The target is an SH3 domain-containing protein from Candidatus Promineifilum.

Target sequence, possibly a single domain: MTTWRAIKPWHVHYADPIRGAAGDRLALGRRDDEYPGWVWATAADGRAGWVPESWLNVEGESGVLLRGYTAAELPLEPGDVVRGELVESGWLWATHESGRDGWAPLDCLIAAHPPVEHP

Starting nanobody binder, numbered sequentially along its chain: QVQLVESGGGLVQAGGSLRLSCAASRRTSNIYAMAWFRQAPGKEREFVAKIRGFPGMTTYGDSVKGRFTISRDNAEYLVYLQMDSLKPEDTAVYYCAATTDPYAGRDPSDYDYWGQGTQVTVSS

The predicted pose of the binder on its target:
């Protein structure tokens, strides 16, 4: 299953978090004591956020993104549709119908089937 | 500057429930986490609960886990503390706090902004 539908709203309070492309070098801070496998990272432009360690090639106090990433949360309204399969710590890495990528809390989502195509 | 205002305190019998609210000013930006602390007379300020942004989890002090729930109003800039199964030991002034520090934990010194507090009194 790759499609999900929102059943609860999700509002975002922290704006303009880290966004980077594959190959971007990030300055690494501390690991997240509450969610193992996450590190606080800061891009060259000063934007920051939590990044899964598995998305980085860690080199001491820096790391290189292995793929494009953002720490942005997806705002949701009931009935919104998102697509994604990767789950980290209860969050879905998802693409909204509008084309925005980000993290959606699984507690706000239910799995849905894609529409059936008919001849 | 962030301004925090608590409400919802009062007198309640043991076993009862209260819900506290914390309103943040509309100028809040870069607030990463909000928390509740409490202070009984003659005691140090004690961590109660925290809610934060992505990866988006709640944390509870050991003495309240399972009885208290921190939550956020999706339509408002409000944080709630639902307090159930109240005990006389929960009697304290409850403070709302906020921080821009993503590493903030359970220490009051991790928090930059504080409300004035609301009294909760639990009678036996």
């Amino acid at each position: 299953m790759t499609t999900w539908r929102a059943i609860k709203p999700w509002h975002v309070h922290y704006a303009d978090p880290i966004r980077g492309a594959a190959g971007d070098r990030l300055a690494l801070g501390r690991r997240d004591d509450e969610y193992p496998g996450w590190v606080w990272a800061t891009a060259a432009d000063g934007r920051a956020g939590w990044v899964p360690e598995s998305w980085l090639n860690v080199e001491g106090e820096s790391g290189v993104l292995l793929r494009g990433y953002t720490a942005a949360e997806l705002p949701l309204e009931p009935g919104d549709v998102v697509r994604g399969e990767l789950v980290e710590s209860g969050w879905l890495w998802a693409t909204h119908e509008s084309g925005r990528d980000g993290w959606a809390p699984l507690d706000c989502l239910i799995a849905a089937h894609p529409p059936v195509e008919h001849p | 500057q962030v301004q925090l205002v608590e409400s919802g305190g009062g007198l309640v019998q043991a076993g009862g429930s209260l819900r506290l609210s914390c309103a943040a000013s509309r100028r809040t930006s870069n607030i990463y986490a909000m928390a509740w602390f409490r202070q009984a007379p003659g005691k140090e300020r004690e961590f109660v609960a925290k809610i934060r942004g992505f990866p988006g989890m709640t944390t509870y002090g050991d003495s309240v886990k399972g009885r208290f729930t921190i939550s956020r109003d999706n339509a408002e800039y409000l944080v709630y503390l639902q307090m159930d199964s109240l005990k006389p030991e929960d009697t304290a002034v409850y403070y709302c706090a906020a921080t821009t520090d993503p590493y903030a934990g359970r220490d009051p010194s991790d928090y930059d902004y504080w409300g004035q507090g609301t009294q909760v009194t639990v009678s036996s």

All structures and binding verdicts here come from computed models of the interface, not from measurement.

Could N30D/P55L/Y103F give the binder a tighter hold? Binder N30 makes no lasting contact. P55, in CDR2, rests on target Y35 and W50 and hydrogen-bonds through its backbone to W91. Y103, in CDR3, lies against target R30, W40 and W50 and hydrogen-bonds to R30's backbone.

Prediction: Yes, a much tighter hold, making this the current lead. L55 keeps the backbone bond and nestles against target W38, E88, W91 and W103. Binder F103 keeps its neighbours without the hydrogen bond, and D30 stays unengaged. Binder F54 shifts from target E73 and W91 toward W50, and binder T58 gains a backbone bond to target Y35. Leucine plausibly fills the tryptophan cluster better, though no swap is tested alone.

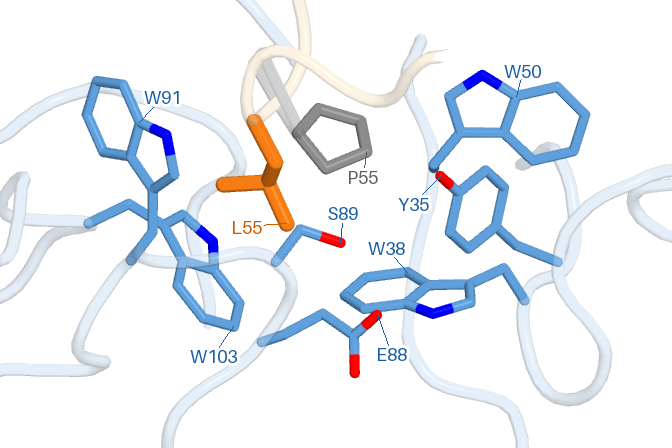
P55L, old side chain gray and new orange, with target Y35, W38, W50, E88, W91 and W103 in blue. Each close-up shows one of several predicted models, with close polar atoms joined by dashes; some don't hold up in repeat predictions, and the text doesn't count them.

True or false: F54M/T59Y/F103I would outperform the current lead. In CDR2, binder F54 sits against target W38, W50 and A71, and T59 hydrogen-bonds to target E34. Binder F103 touches target R30, W40 and W50.

Prediction: False, it would badly underperform. No reliable binding pose emerges. Removing two flat rings from a tryptophan-rich surface may cost too much packing.

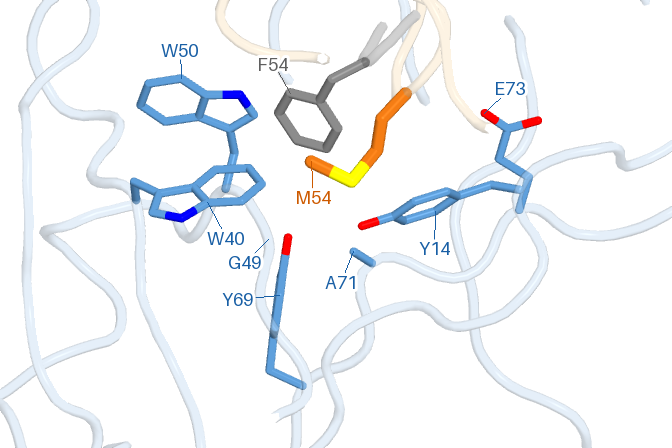
F54M with target Y14, W40, W50, Y69, A71 and E73.

Does K50N/F54V/L55V help, hurt or make no difference? Binder K50, in CDR2, only grazes target E34, while binder F54 and L55 together cover target W38, W50, W91 and W103.

Prediction: It hurts greatly, leaving no dependable pose. Valine is still hydrophobic, but it is short and may not reach the tryptophan faces.

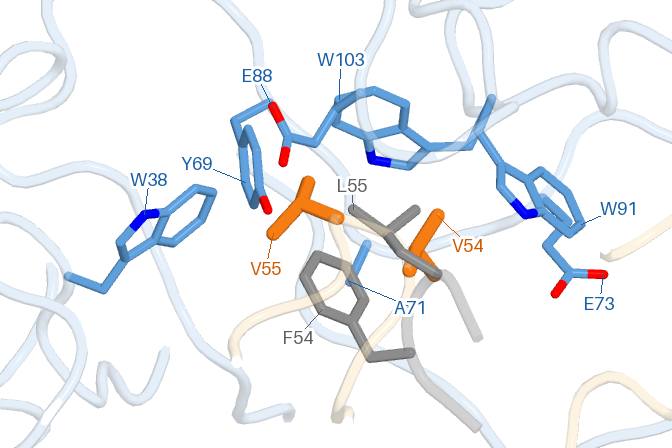
F54V/L55V with target W38, A71, E88, W91 and W103.

What is the expected binding outcome of L55R/T59S? Binder L55 lies among target W38, E88, W91 and W103, and binder T59 touches and hydrogen-bonds to target E34.

Prediction: Probably much diminished binding, with no convincing placement. Although target E88 is nearby, a long, charged arginine may be a poor fit among the rings that surround leucine.

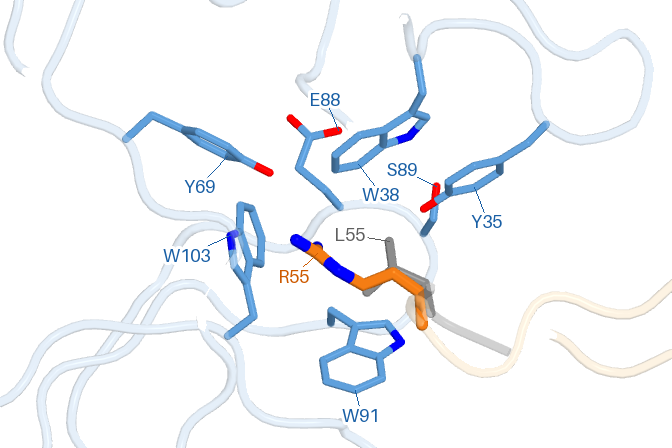
L55R with target Y35, W38, E88, W91 and W103.

How should K50F/G53E/F103V rank against the current lead? Binder K50 and G53, both in CDR2, just brush target E34 and E73, respectively. Binder F103 meets target R30, W40 and W50.

Prediction: Below it. Binder F50 leans on target E34, but E53 brings a negative charge close to target E73. V103 keeps target W40 and W50 and loses R30. Repulsion and reduced packing could both contribute.

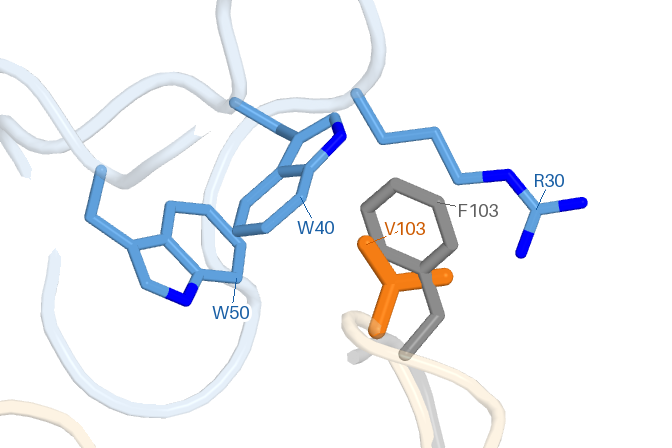
F103V with target R30, W40 and W50.

Suppose you might order M57R/A104G: would it bind better or worse than the current lead? Binder M57, in CDR2, lies along target Y35, W38 and E88. A104, in CDR3, has no regular partner.

Prediction: Better, and it becomes the current lead. R57 stays against target Y35 and W38, adding a salt bridge to E88 and a hydrogen bond to S89. Arginine seems to preserve methionine's packing while offering a charged tip to polar neighbours. G104 makes no lasting contact, but could affect its loop.

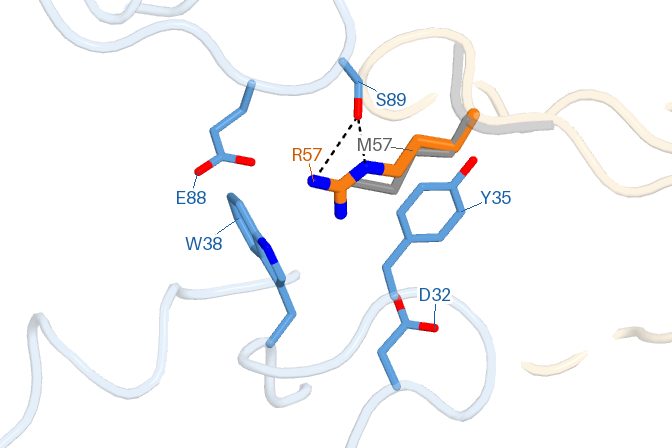
M57R with target Y35, W38, E88 and S89.

Could K50N/D112N tighten the binder's hold? In the current lead, binder K50 forms a salt bridge with target E34. D112, in CDR3, has no stable contact.

Prediction: No, the hold is far looser, and no pose is trustworthy. Asparagine cannot form that salt bridge, but the contacts do not establish whether this or an indirect effect of D112N is responsible.

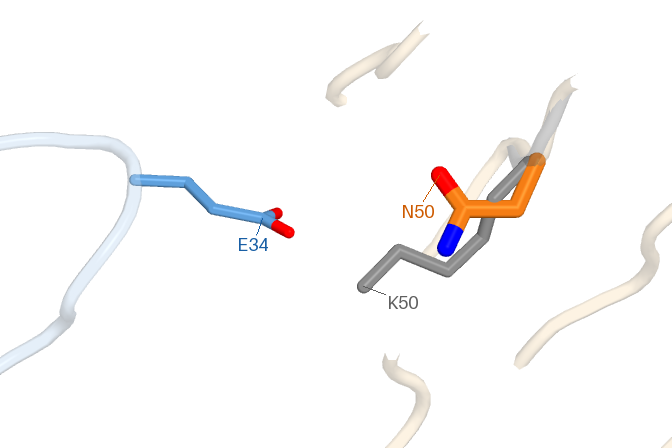
K50N laid onto the earlier design's pose, beside target E34.

True or false: R52V/F54D would outperform the current lead. Binder R52, in CDR2, forms salt bridges with target D32 and E34. Binder F54 is surrounded by target Y14, W38, W50 and A71.

Prediction: False, it would fall far short, with no credible pose. The likely costs are losing a positive charge beside the acidic loop and putting a negative one in an aromatic pocket.

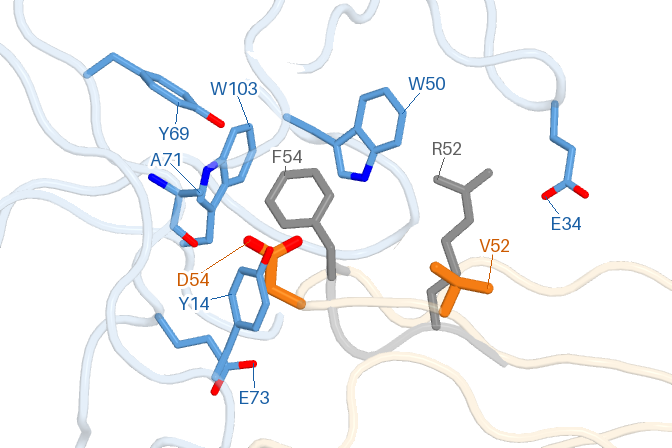
R52V/F54D laid onto the earlier design's pose, with target Y14, E34, W50, A71 and E73.

Is T59R/F103E helpful, harmful or neutral? Binder T59 hydrogen-bonds to target E34, and binder F103 rests on target R30, W40 and W50.

Prediction: Harmful. R59 touches target E34 without a hydrogen bond. E103 gains a salt bridge to target R30 and a hydrogen bond to D33's backbone, but leaves W40 and approaches the like charges of D32 and D33. The new bonds apparently cannot repay the lost packing and added repulsion.

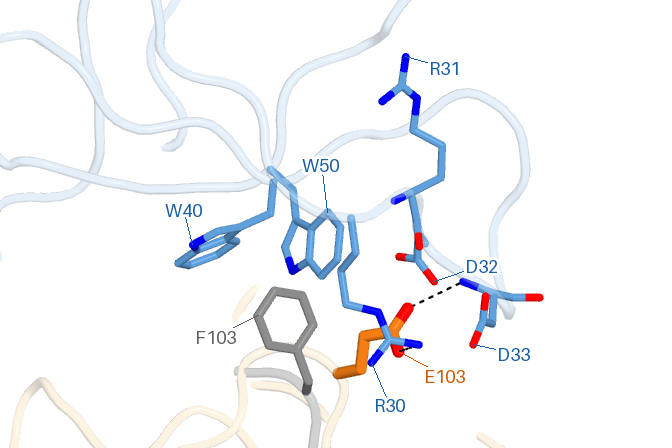
F103E with target R30, D32, D33, W40 and W50.

What binding outcome is expected for K50N/G53S/D101S? Binder K50 pairs with target E34, G53 skims target E73, and D101, in CDR3, has no consistent contact.

Prediction: Probably improved binding, so this becomes the current lead. S53 now touches target Y14, while N50 and S101 stay unengaged. Target E34 loses its bonds to binder K50, R52 and T59 but gains a salt bridge from R106 in CDR3. Binder R72 also loses its bridge to target E73. The added packing and new pairing may compensate, and K50 is evidently dispensable in this setting.

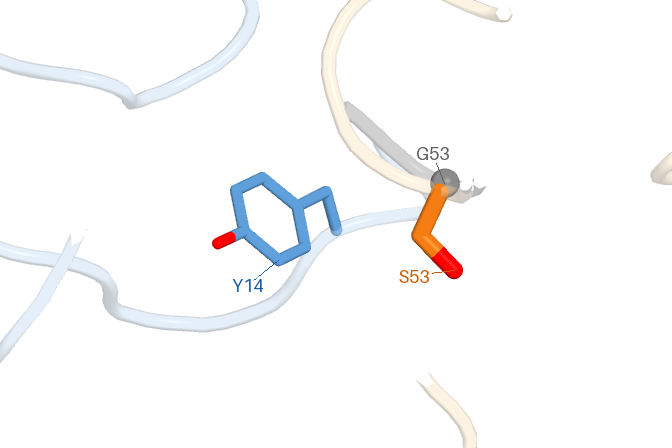
G53S beside target Y14.

Where should T59H/F103Q rank against the current lead? Binder T59 leans on target E34, and binder F103 on target R30, W40 and W50.

Prediction: Far below it, with no reliable placement. Polar glutamine probably replaces the ring poorly against two tryptophans, though the bulkier histidine could also matter.

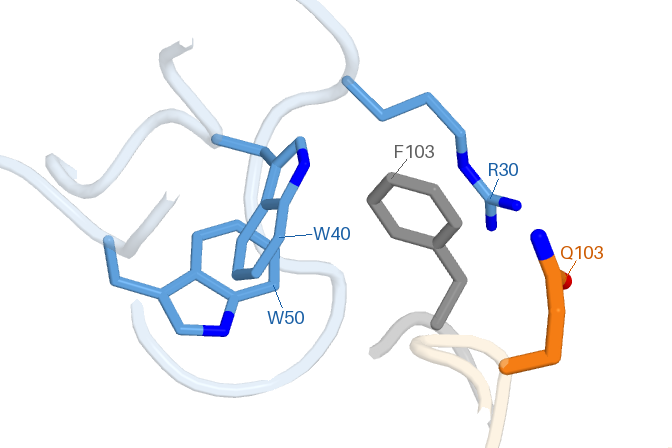
F103Q laid onto the earlier design's pose, with target R30, W40 and W50.

If you ordered R27Q/Y32F/L55P, should you expect better or worse binding? In CDR1, binder R27 grazes target V12 and H13, and Y32 rests on target W40. Binder L55 touches target W91 and W103, with a backbone bond to W91.

Prediction: Much worse, and the pose shifts. Q27 disengages and F32 only brushes target W50. P55 keeps the backbone bond but moves onto target W38 and W50, while binder F54 moves onto target E73, W91 and W103. Binder R57 loses target Y35, W38 and its E88 salt bridge. This resembles the starting arrangement, suggesting that leucine helps seat the whole loop.

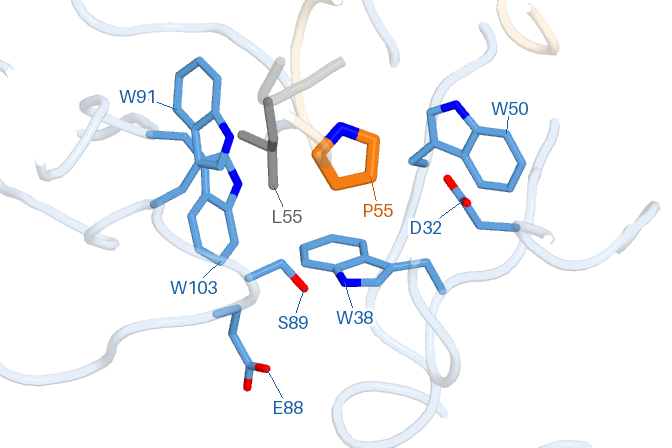
L55P with target W38, W50, E88, W91 and W103.

Could R27K/Y32F/R52V give a tighter hold? Binder R27 lightly touches target V12 and H13, and binder Y32 meets target W40. Binder R52 bridges to target D32 and lies along Y35.

Prediction: No, a looser one. None of the three new residues keeps a lasting contact. Valine offers neither arginine's reach nor its charge, and the tyrosine hydroxyl may help position its ring.

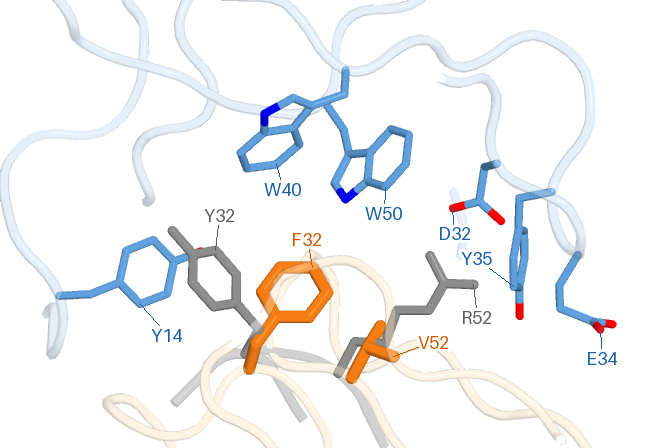
Y32F/R52V with target D32, E34, Y35, W40 and W50.

True or false: R52F/L55W/F103D would outperform the current lead. Binder R52 engages target D32 and Y35, L55 meets target W91 and W103, and F103 covers target R30, W40 and W50.

Prediction: False, it would do far worse, and no pose is convincing. Phenylalanine cannot make a salt bridge, tryptophan may overfill leucine's space, and aspartate brings charge near the acidic loop. Any of these could be responsible.

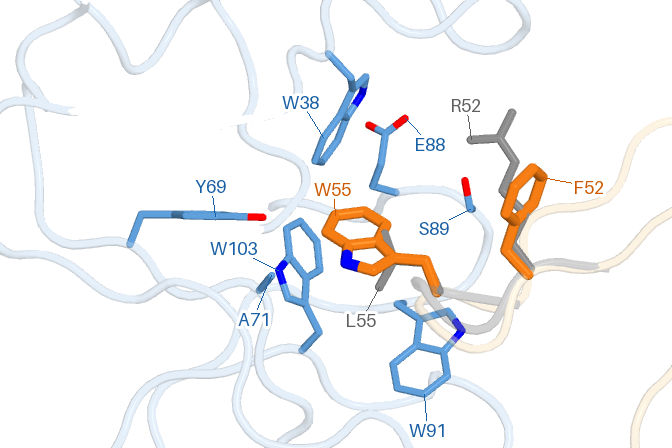
R52F/L55W laid onto the earlier design's pose, with target W38, E88, W91 and W103.

How would you rate S53Y/G56V/F103Q: helps, hurts or neutral? In CDR2, binder S53 touches target Y14 and G56 skims target W91. Binder F103 sits on target R30, W40 and W50.

Prediction: It hurts badly, with no dependable pose. Enlarging two small residues may crowd or distort CDR2, and the CDR3 ring is lost again.

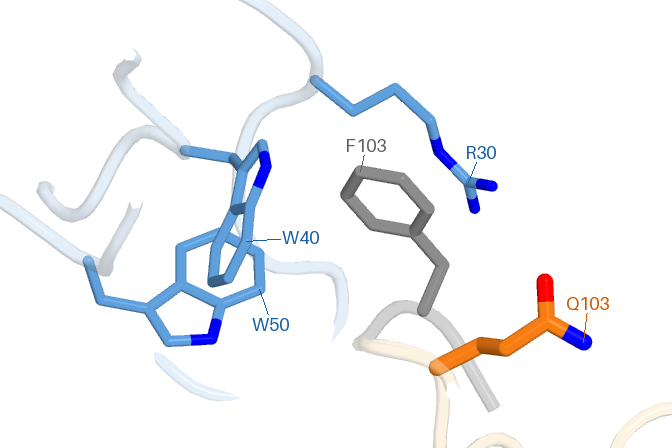
F103Q laid onto the earlier design's pose, near target R30, W40 and W50.

What is the expected outcome of F54Y/R57I/R106I? Binder F54 fits among target Y14, W38, W50 and A71. Binder R57 touches target Y35 and W38 and bonds to E88 and S89, while R106 pairs with target E34.

Prediction: Probably much diminished binding, with no credible pose. The isoleucines remove two salt bridges, so the added hydroxyl on the ring cannot be judged separately.

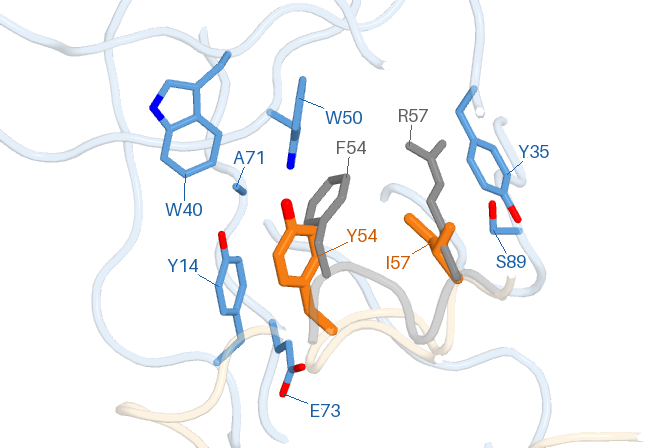
F54Y/R57I laid onto the earlier design's pose, with target Y14, Y35, W50, A71 and S89.

How should Y32S/F54D/R106K rank against the current lead? Binder Y32 rests on target W40, F54 occupies the pocket of target Y14, W38, W50 and A71, and R106 bridges to target E34.

Prediction: Below it. K106 preserves the salt bridge, but S32 disengages, and D54 keeps only target W50 while nearing the like charge of target D32. The two lost rings are the likelier cause.

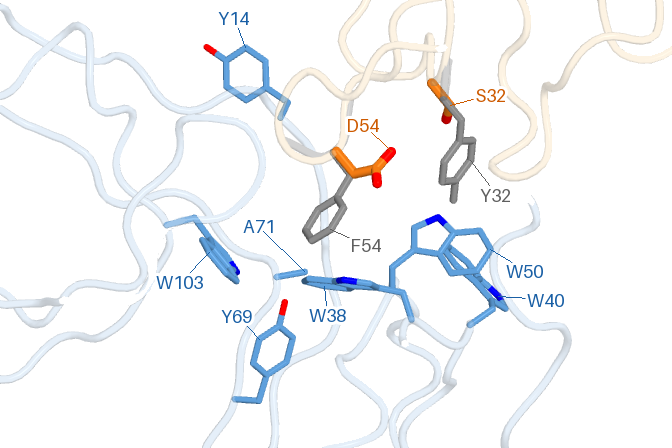
Y32S/F54D with target Y14, W38, W40, W50 and A71.

The best design overall carries N30D/K50N/G53S/P55L/M57R/D101S/Y103F/A104G. Its interface is modelled with confidence, and it is predicted to bind far better than the starting nanobody.

Final sequence: QVQLVESGGGLVQAGGSLRLSCAASRRTSDIYAMAWFRQAPGKEREFVANIRSFLGRTTYGDSVKGRFTISRDNAEYLVYLQMDSLKPEDTAVYYCAATTSPFGGRDPSDYDYWGQGTQVTVSS

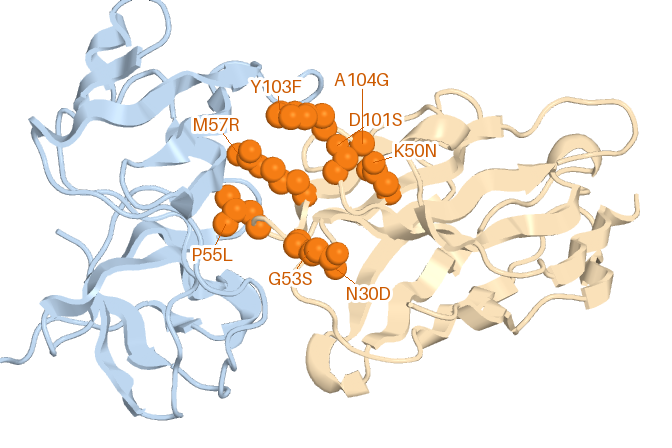
The final complex, target pale blue and binder pale orange, with side chains that differ from the start as orange spheres.

The predictions favor a binder that covers this target's tryptophans with well-fitted nonpolar side chains. That means phenylalanine at binder 54 against target Y14, W38, W50 and A71, leucine at 55 against target W91 and W103, and phenylalanine at 103 against target R30, W40 and W50. Binder Y32 and P102 add cover on target W40, a small serine at 53 meets target Y14, and the backbones of binder 55 and 58 bond to target W91 and Y35.

Around this core, they favor positive charges facing acids: binder R52 to target D32, R57 to target E88, and R106 to target E34, where lysine also makes the bridge. They disfavor acids at binder 53, 54 and 103, smaller or polar replacements for the rings, and loss of the arginines at 52 and 57. Because every variant combines swaps, these preferences are inferred from patterns rather than isolated effects.